An aspartate flanked by three arginines marks the binding site near the C-terminus of the target, a conserved domain protein from an unclassified Paenibacillus. The binder is an antibody Fv with a heavy chain (HC) and a light chain (LC), each numbered sequentially. All structures and binding effects here are a model's estimates, not measurements.

Target: MRTEGSKAISASTEEANMVQSERPLMTLEETAEFLNLTEYQVKNIISSENALREQYGSEVGTLFPYIVVQHEIYVSKMGLISWLEDATRDRREY

Starting Fv: VH: QVQLVQSGAEVKKPGSSVKVSCKASGYTFKYYQIHWVRQAPGQGLEWIGWIRPGKDIIEYNEKFKGKATITADESTNTAYMELSSLRSEDTAVYYCARDLFSLALAYWGQGTLVTVSS VL: DIQMTQSPSTLSASVGDRVTITCRSSQSLGLWSGNHYLEWYQQKPGKAPKLLIYKASNLRSGVPARFSGSGSGTEFTLTISSLQPDDFATYYCFQDYSTPYTFGQGTKVEVK

Modelled complex:
Amino acid sequence: MRTEGSKAISASTEEANMVQSERPLMTLEETAEFLNLTEYQVKNIISSENALREQYGSEVGTLFPYIVVQHEIYVSKMGLISWLEDATRDRREY
Amino acid sequence: QVQLVQSGAEVKKPGSSVKVSCKASGYTFKYYQIHWVRQAPGQGLEWIGWIRPGKDIIEYNEKFKGKATITADESTNTAYMELSSLRSEDTAVYYCARDLFSLALAYWGQGTLVTVSS
Amino acid sequence: DIQMTQSPSTLSASVGDRVTITCRSSQSLGLWSGNHYLEWYQQKPGKAPKLLIYKASNLRSGVPARFSGSGSGTEFTLTISSLQPDDFATYYCFQDYSTPYTFGQGTKVEVK
């Protein structure tokens, strides 16, 4: 989580247009950049964890939080934070 | 179906050692942690450590370093805990447990009673 | 090390009672996601512990809905909305926030 010292925010329409809202979903490319991984590595995490999901059903813990829209992968930013907490604490390996 | 089956009860003399086994089945052994937890008679639960088999990533409760040695054998899907230099205070039921691929000890062995008496 | 303190240590109750057990940690168990790394276990004599609740409030599949967990930060509760004969047992909280992972001392729920 990045924190900046202070921000001045104006309620004017032009400043509202300049302040881009946080996007709840990231593309595969954005996810890879955010994690400092390649897109191939992100896909490998997903495929590895899908095998666990298929084998164990609902008895699998926090999995990489993606959806597929028209064959494209999108990743929940909030879900990714939860996943990072669990994956690093587990020292998961892919 | 996930199952953890532990070796049978042991009666040991002070100064000796014991190796408790925990045979896992119904899941892919290397993906999950096996934890060891003890319970002295009439007492609560105490966490000893965990292992993730394969690369044998291991963490110990510092209290048990030098007392407990945790290992795993992928060829037999079996985790082990060896207790050395046994003392009467080591008398307890020892459990193995598997996590949920994240947290929480969801699957437990039946427990192994280790009795240390002179 | 994180100290986990349960109250009460022993609780006498009747079938149908609402039972509340409190667990207090010496430091916060919450992380950036808002998850709290605390579990509740049930144990009957001669048996292994059984997971009821994980991450403070998530009911494990197959556990009866009369069990619930709540709390945040340093204070957590396990509630049994209407005690059943099968619920007389000892209950433990457990933090897996940081090593060494630690259990509370237990709360024995016994027949009044």

Each step is compared with the template, the best design so far. Binder residues carry an HC or LC label; unlabelled residues are the target's.

## Step 1

HC p.Phe101Met, in CDR-H3, is predicted to be harmless but no improvement. The phenylalanine lies against target Leu52, Val60, Leu63 and Arg92. Methionine keeps only Leu52 and Arg92, including a backbone hydrogen bond to the latter, so the ring appears dispensable. The template is unchanged.

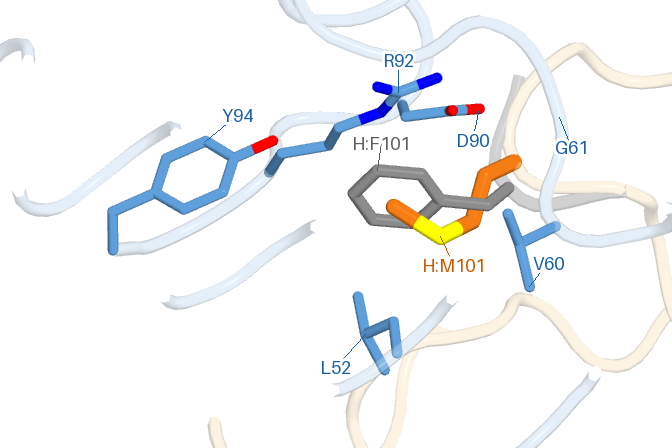
HC p.Phe101Met near target Leu52, Val60 and Arg92, with the old side chain gray, the new one orange and target residues blue. Only one of the repeated predictions is pictured each time, with dashes for its possible hydrogen bonds; the description keeps to bonds found in a majority of the models.

## Step 2

With HC p.Tyr31His in CDR-H1, predicted affinity falls. Tyrosine rests on target Leu52, which a smaller, more polar ring may cover less well, although the variant has no reliable pose to confirm this. Tyrosine stays.

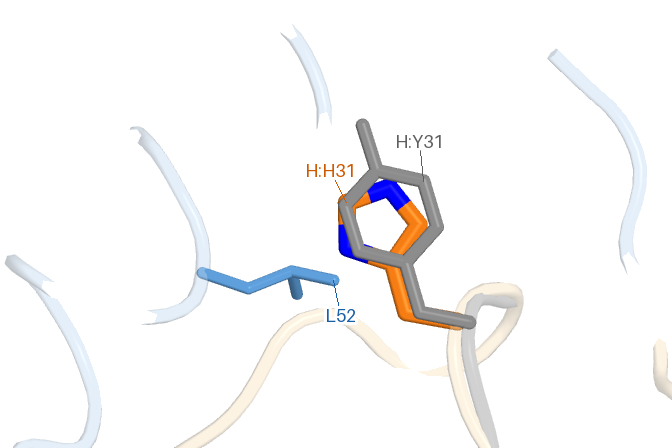
HC p.Tyr31His overlaid on the template's pose beside target Leu52.

## Step 3

HC p.Leu100Ser, in CDR-H3, is predicted to weaken binding. Leucine sits against target Glu59 and shares a main-chain hydrogen bond with Gly61. The variant's pose is uncertain, but serine could still make that bond, so lost side-chain packing is the likelier cause. The mutation is dropped.

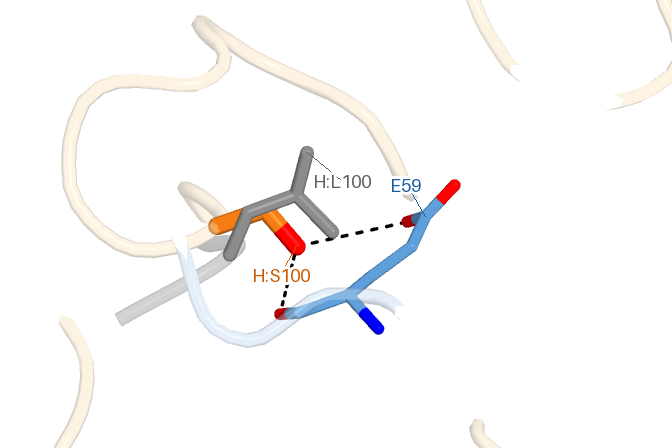
HC p.Leu100Ser with target Glu59.

## Step 4

HC p.Tyr107Phe, in CDR-H3, leaves predicted affinity about level. Removing the hydroxyl removes a hydrogen bond to target Glu59, and phenylalanine finds no lasting contact. That bond seems to contribute little, but with nothing gained, tyrosine remains.

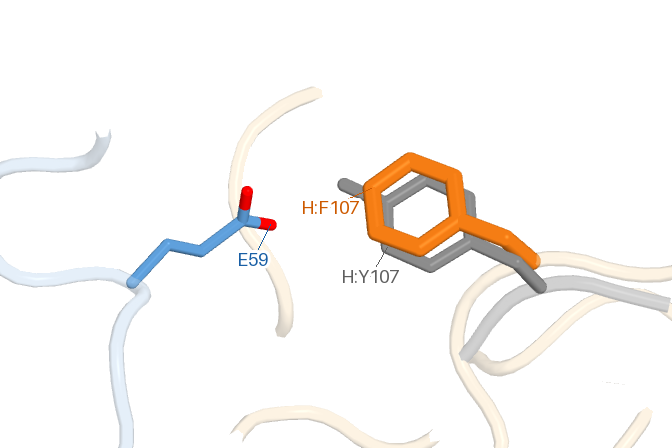
HC p.Tyr107Phe with target Glu59.

## Step 5

Computed binding goes down with LC p.Arg60Ser + p.Asp96Glu. In the template, LC Arg60 (CDR-L2) forms a salt bridge with target Glu59, and the backbone of LC Asp96 (CDR-L3) bonds to Arg89. Serine cannot supply the bridge, but the variant is not reliably placed and neither mutation is isolated. Both are discarded.

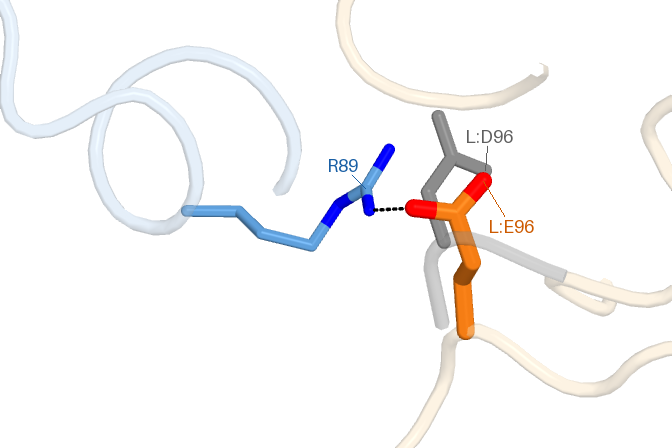
LC p.Asp96Glu with target Arg89.

## Step 6

HC p.Trp50Glu, in CDR-H2, is predicted to be harmful. Tryptophan offers a broad aromatic face to target Arg91. Glutamate might pair with the arginine, yet no dependable pose emerges, suggesting that opposite charge cannot replace this packing. Tryptophan is retained.

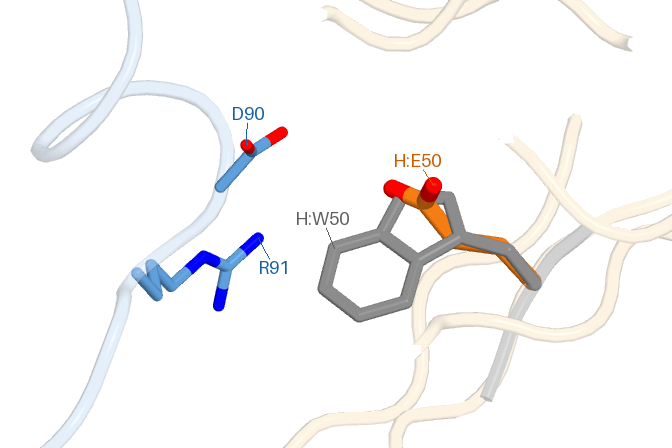
HC p.Trp50Glu overlaid on the template's pose near target Asp90 and Arg91.

## Step 7

Predicted affinity falls sharply with HC p.Ser102Arg + LC p.Lys55Thr. HC Ser102 (CDR-H3) nestles against target Asp86 and hydrogen-bonds to Asp90 and Arg92, while LC Lys55 (CDR-L2) bonds to Thr62 and pairs with Asp86. Crowding by arginine and loss of the lysine's charge are both plausible causes, and the uncertain pose cannot separate them. Neither mutation is kept.

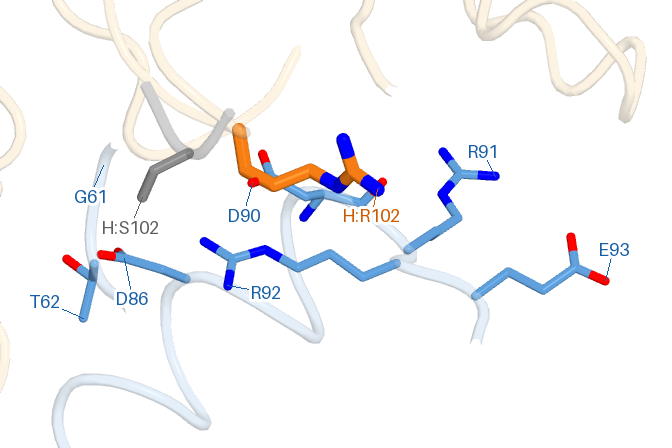
HC p.Ser102Arg overlaid on the template's pose near target Asp86, Asp90 and Arg92.

## Step 8

HC p.Glu59Tyr + p.Ser102Gln is predicted to weaken binding greatly. Tyrosine cannot reproduce the salt bridge from HC Glu59 (CDR-H2) to target Arg91, and glutamine again enlarges HC position 102. Either could be responsible, and the model offers no trustworthy pose. The template stands.

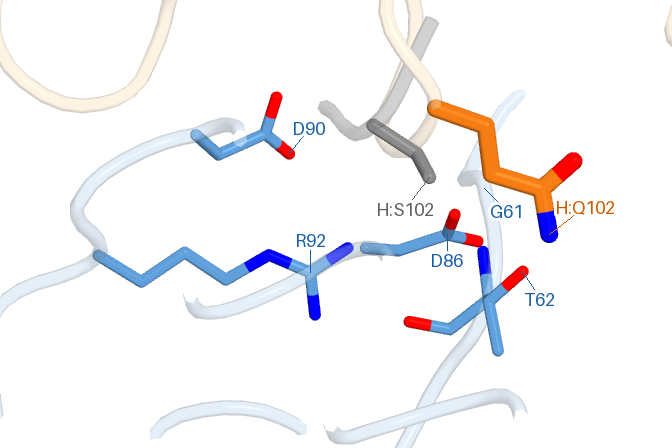
HC p.Ser102Gln overlaid on the template's pose near target Asp86, Asp90 and Arg92.

## Step 9

With HC p.Phe101Arg, predicted affinity rises. Arginine gives up target Leu63 but still lies along Leu52, Val60 and Arg92, and it adds a salt bridge to Glu49 and a hydrogen bond to the Val60 backbone. A long stem with a charged tip apparently suits this partly nonpolar, partly acidic pocket, despite the like charge of Arg92. Elsewhere, HC Tyr32 trades packing on Tyr56 for a bond to the backbone of target Glu59. This variant becomes the template.

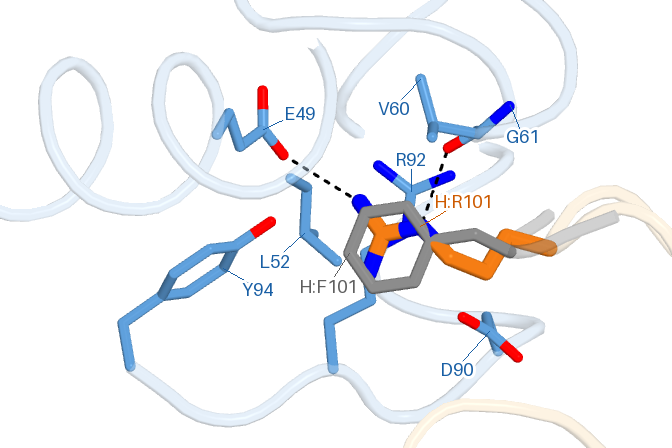
HC p.Phe101Arg among target Glu49, Leu52, Val60 and Arg92.

## Step 10

Predicted affinity decreases with HC p.Tyr27Phe + LC p.Leu31His. In CDR-H1, phenylalanine preserves the packing on target Tyr56. In CDR-L1, histidine loses leucine's contact with Glu85, and the backbone bonds from LC Trp32 and LC Ser33 to Glu85 disappear, although LC Asn35 gains bonds. This points toward the LC mutation without isolating it. Both are set aside.

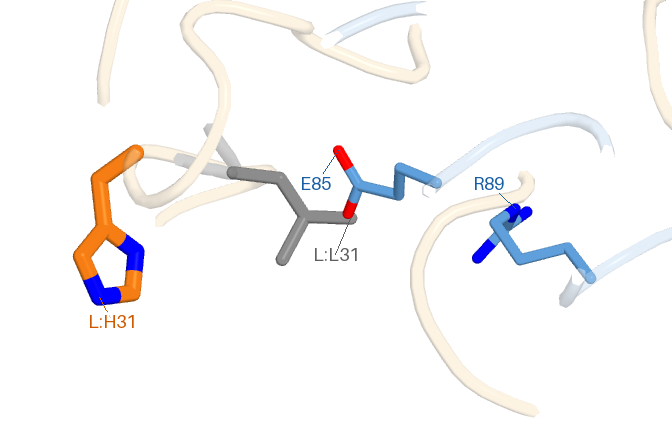
LC p.Leu31His near target Glu85 and Arg89.

## Step 11

HC p.Arg101Lys is predicted to weaken binding. Lysine pairs with target Asp90 instead of Glu49 and loses both the Leu52 contact and the bond to the Val60 backbone. HC Leu100 also loses its bond to Gly61. Positive charge alone seems insufficient without arginine's reach and branched tip, so arginine stays.

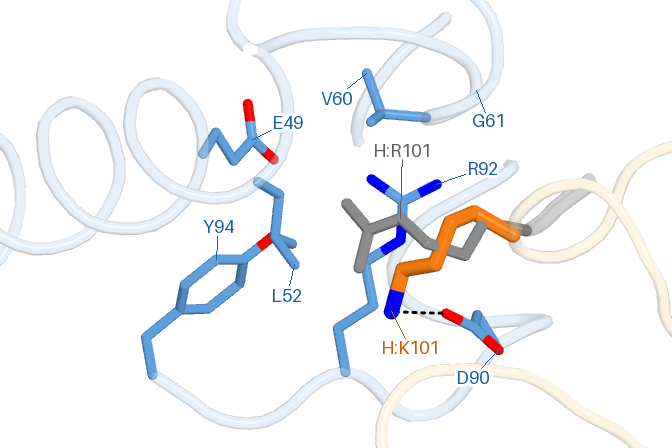
HC p.Arg101Lys among target Glu49, Val60, Asp90 and Arg92.

## Step 12

Computed binding goes up with HC p.Tyr31Asp. Where tyrosine touches target Leu52, aspartate instead contacts Tyr56 and hydrogen-bonds to it. HC Tyr32 returns to Tyr56, HC Thr28 bonds to Gln55, and HC Arg52 gains a salt bridge to Asp90. Given the histidine result in step 2, the benefit probably reflects this particular fit rather than polarity in general. The mutation joins the template.

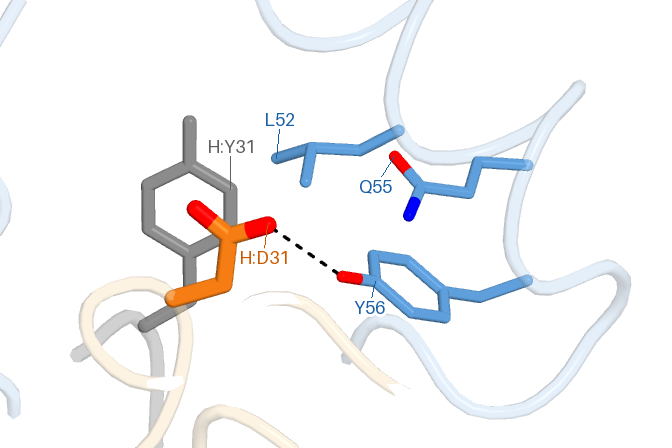
HC p.Tyr31Asp near target Leu52, Gln55 and Tyr56.

## Step 13

The reversion HC p.Arg101Phe causes a large fall in predicted affinity. The ring contacts target Leu52, Val60 and Gly61 but cannot make arginine's salt bridge to Glu49 or its hydrogen bond to Tyr94. HC Gln33 and HC Arg52 also lose interactions with Asp90, suggesting that this position supports a wider polar network. Arginine is retained.

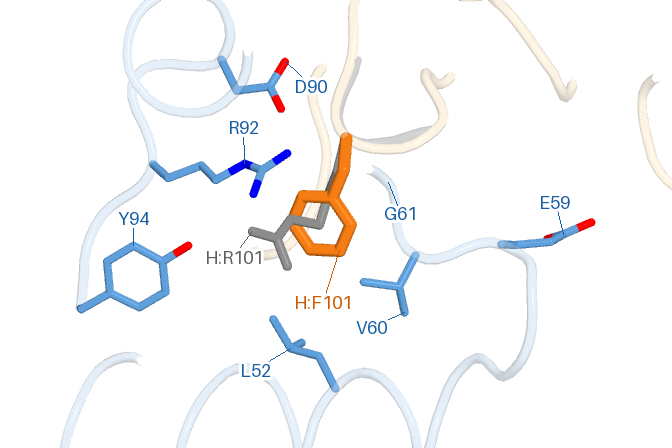
HC p.Arg101Phe among target Leu52, Val60, Gly61 and Tyr94.

## Step 14

HC p.Glu59Ala is predicted to be harmful. Alanine makes no steady contact, so the salt bridge to target Arg91 goes, as does the one between HC Arg52 and Asp90. The glutamate may help hold CDR-H2 against this stretch, which would also fit step 8. It stays in the template.

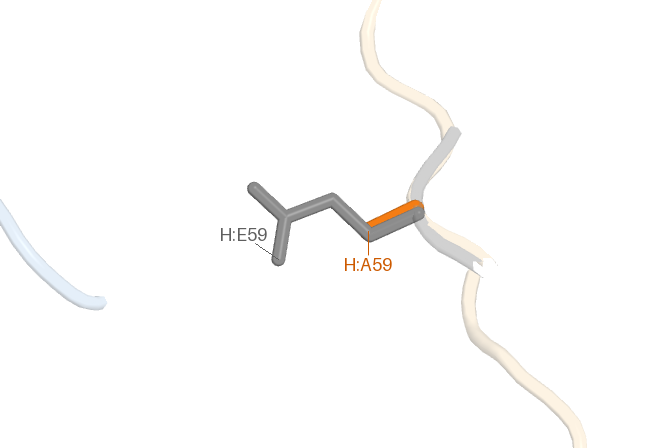
HC p.Glu59Ala, with the old binder overlaid on the new pose and no target residue close enough to draw.

## Step 15

With HC p.Tyr27Asn, predicted affinity falls. The tyrosine ring lies against target Tyr56, whereas the short, polar asparagine makes no lasting contact. An aromatic side chain appears useful here, and the mutation is not adopted.

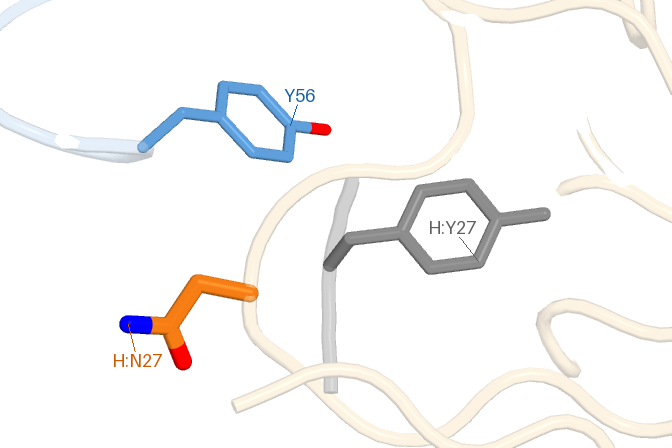
HC p.Tyr27Asn with target Tyr56.

## Step 16

Computed binding goes down with HC p.Ser102Lys. Serine has no steady target contact in this template, while lysine reaches Arg89 and Asp90. LC Trp32 gains a bond to Glu85, but HC Glu59 loses its bridge to Arg91 and HC Arg101 its bond to Tyr94. Extra bulk may displace neighbouring contacts, consistent with steps 7 and 8. Serine remains.

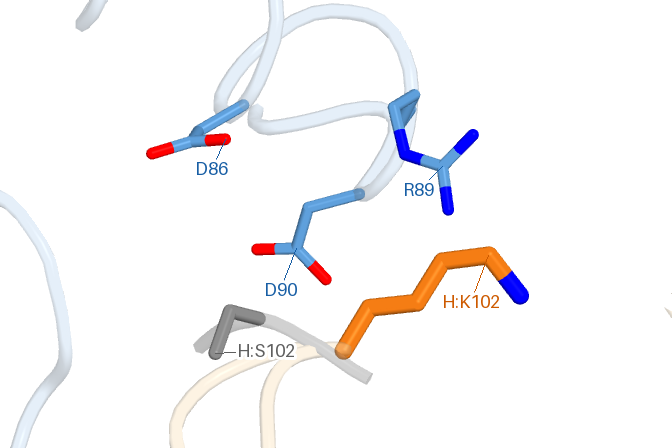
HC p.Ser102Lys near target Asp86, Arg89 and Asp90.

## Step 17

HC p.Arg52Lys + p.Ile58Thr, both in CDR-H2, is predicted to strengthen binding. Lysine keeps arginine's salt bridge and hydrogen bond to target Asp90, and HC position 58 has no steady contact before or after. HC Gln33 shifts from Asp90 to the Arg89 backbone, HC Leu103 meets Arg89, and HC Arg101 gains Asp90 while losing Leu52 and Tyr94. These contacts do not clearly explain the gain, and neither mutation can be credited alone. Both are carried forward.

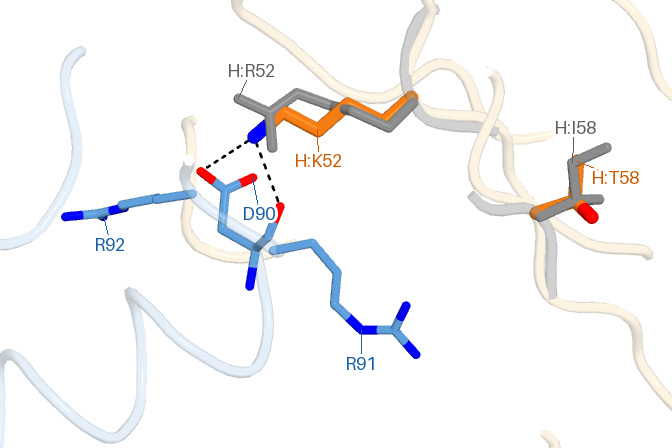
HC p.Arg52Lys + p.Ile58Thr near target Asp90, Arg91 and Arg92, with the old binder overlaid on the new pose.

## Resulting design

The best design carries HC p.Tyr31Asp + p.Arg52Lys + p.Ile58Thr + p.Phe101Arg and an unchanged LC. Its predicted affinity is far above that of the starting Fv, and its interface is modelled with confidence.

Final Fv: VH: QVQLVQSGAEVKKPGSSVKVSCKASGYTFKDYQIHWVRQAPGQGLEWIGWIKPGKDITEYNEKFKGKATITADESTNTAYMELSSLRSEDTAVYYCARDLRSLALAYWGQGTLVTVSS VL: DIQMTQSPSTLSASVGDRVTITCRSSQSLGLWSGNHYLEWYQQKPGKAPKLLIYKASNLRSGVPARFSGSGSGTEFTLTISSLQPDDFATYYCFQDYSTPYTFGQGTKVEVK

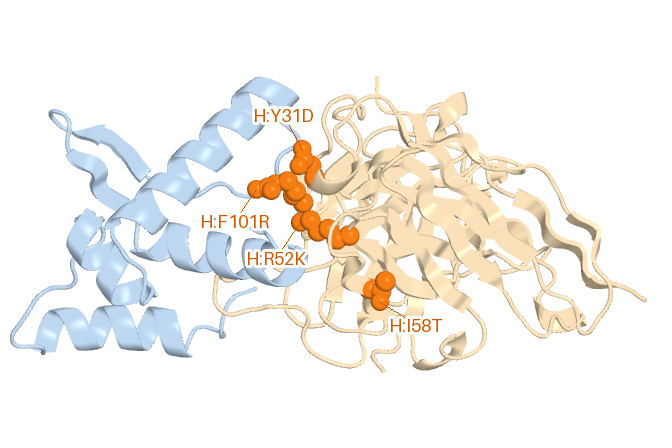
The final complex, with the target pale blue, the binder pale orange and side chains that differ from the start as orange spheres.

## What the target asks of a binder

The predictions favor arginine at HC 101, bridging target Glu49 and Asp90 while lying along Val60 and Arg92. Around Tyr56 they favor an aromatic ring at HC 27 and aspartate at HC 31. They also favor leucine at HC 100 against target Glu59, tryptophan at HC 50 against Arg91, and a small residue at HC 102. Glutamate at HC 59 is preferred to alanine, although its bridge to Arg91 is absent from the final model.

Positive side chains meet target acids through HC Lys52 (Asp90), HC Lys55 (Glu93), LC Lys55 (Asp86) and LC Arg60 (Glu59), while CDR-L1 covers Ser82 and Glu85. None of these is tested alone, so their individual contributions remain uncertain.

The predictions argue against replacing the large packing residues at HC 27, 50 and 100 with smaller polar ones, enlarging HC 102, or exchanging HC Arg101 for lysine or phenylalanine.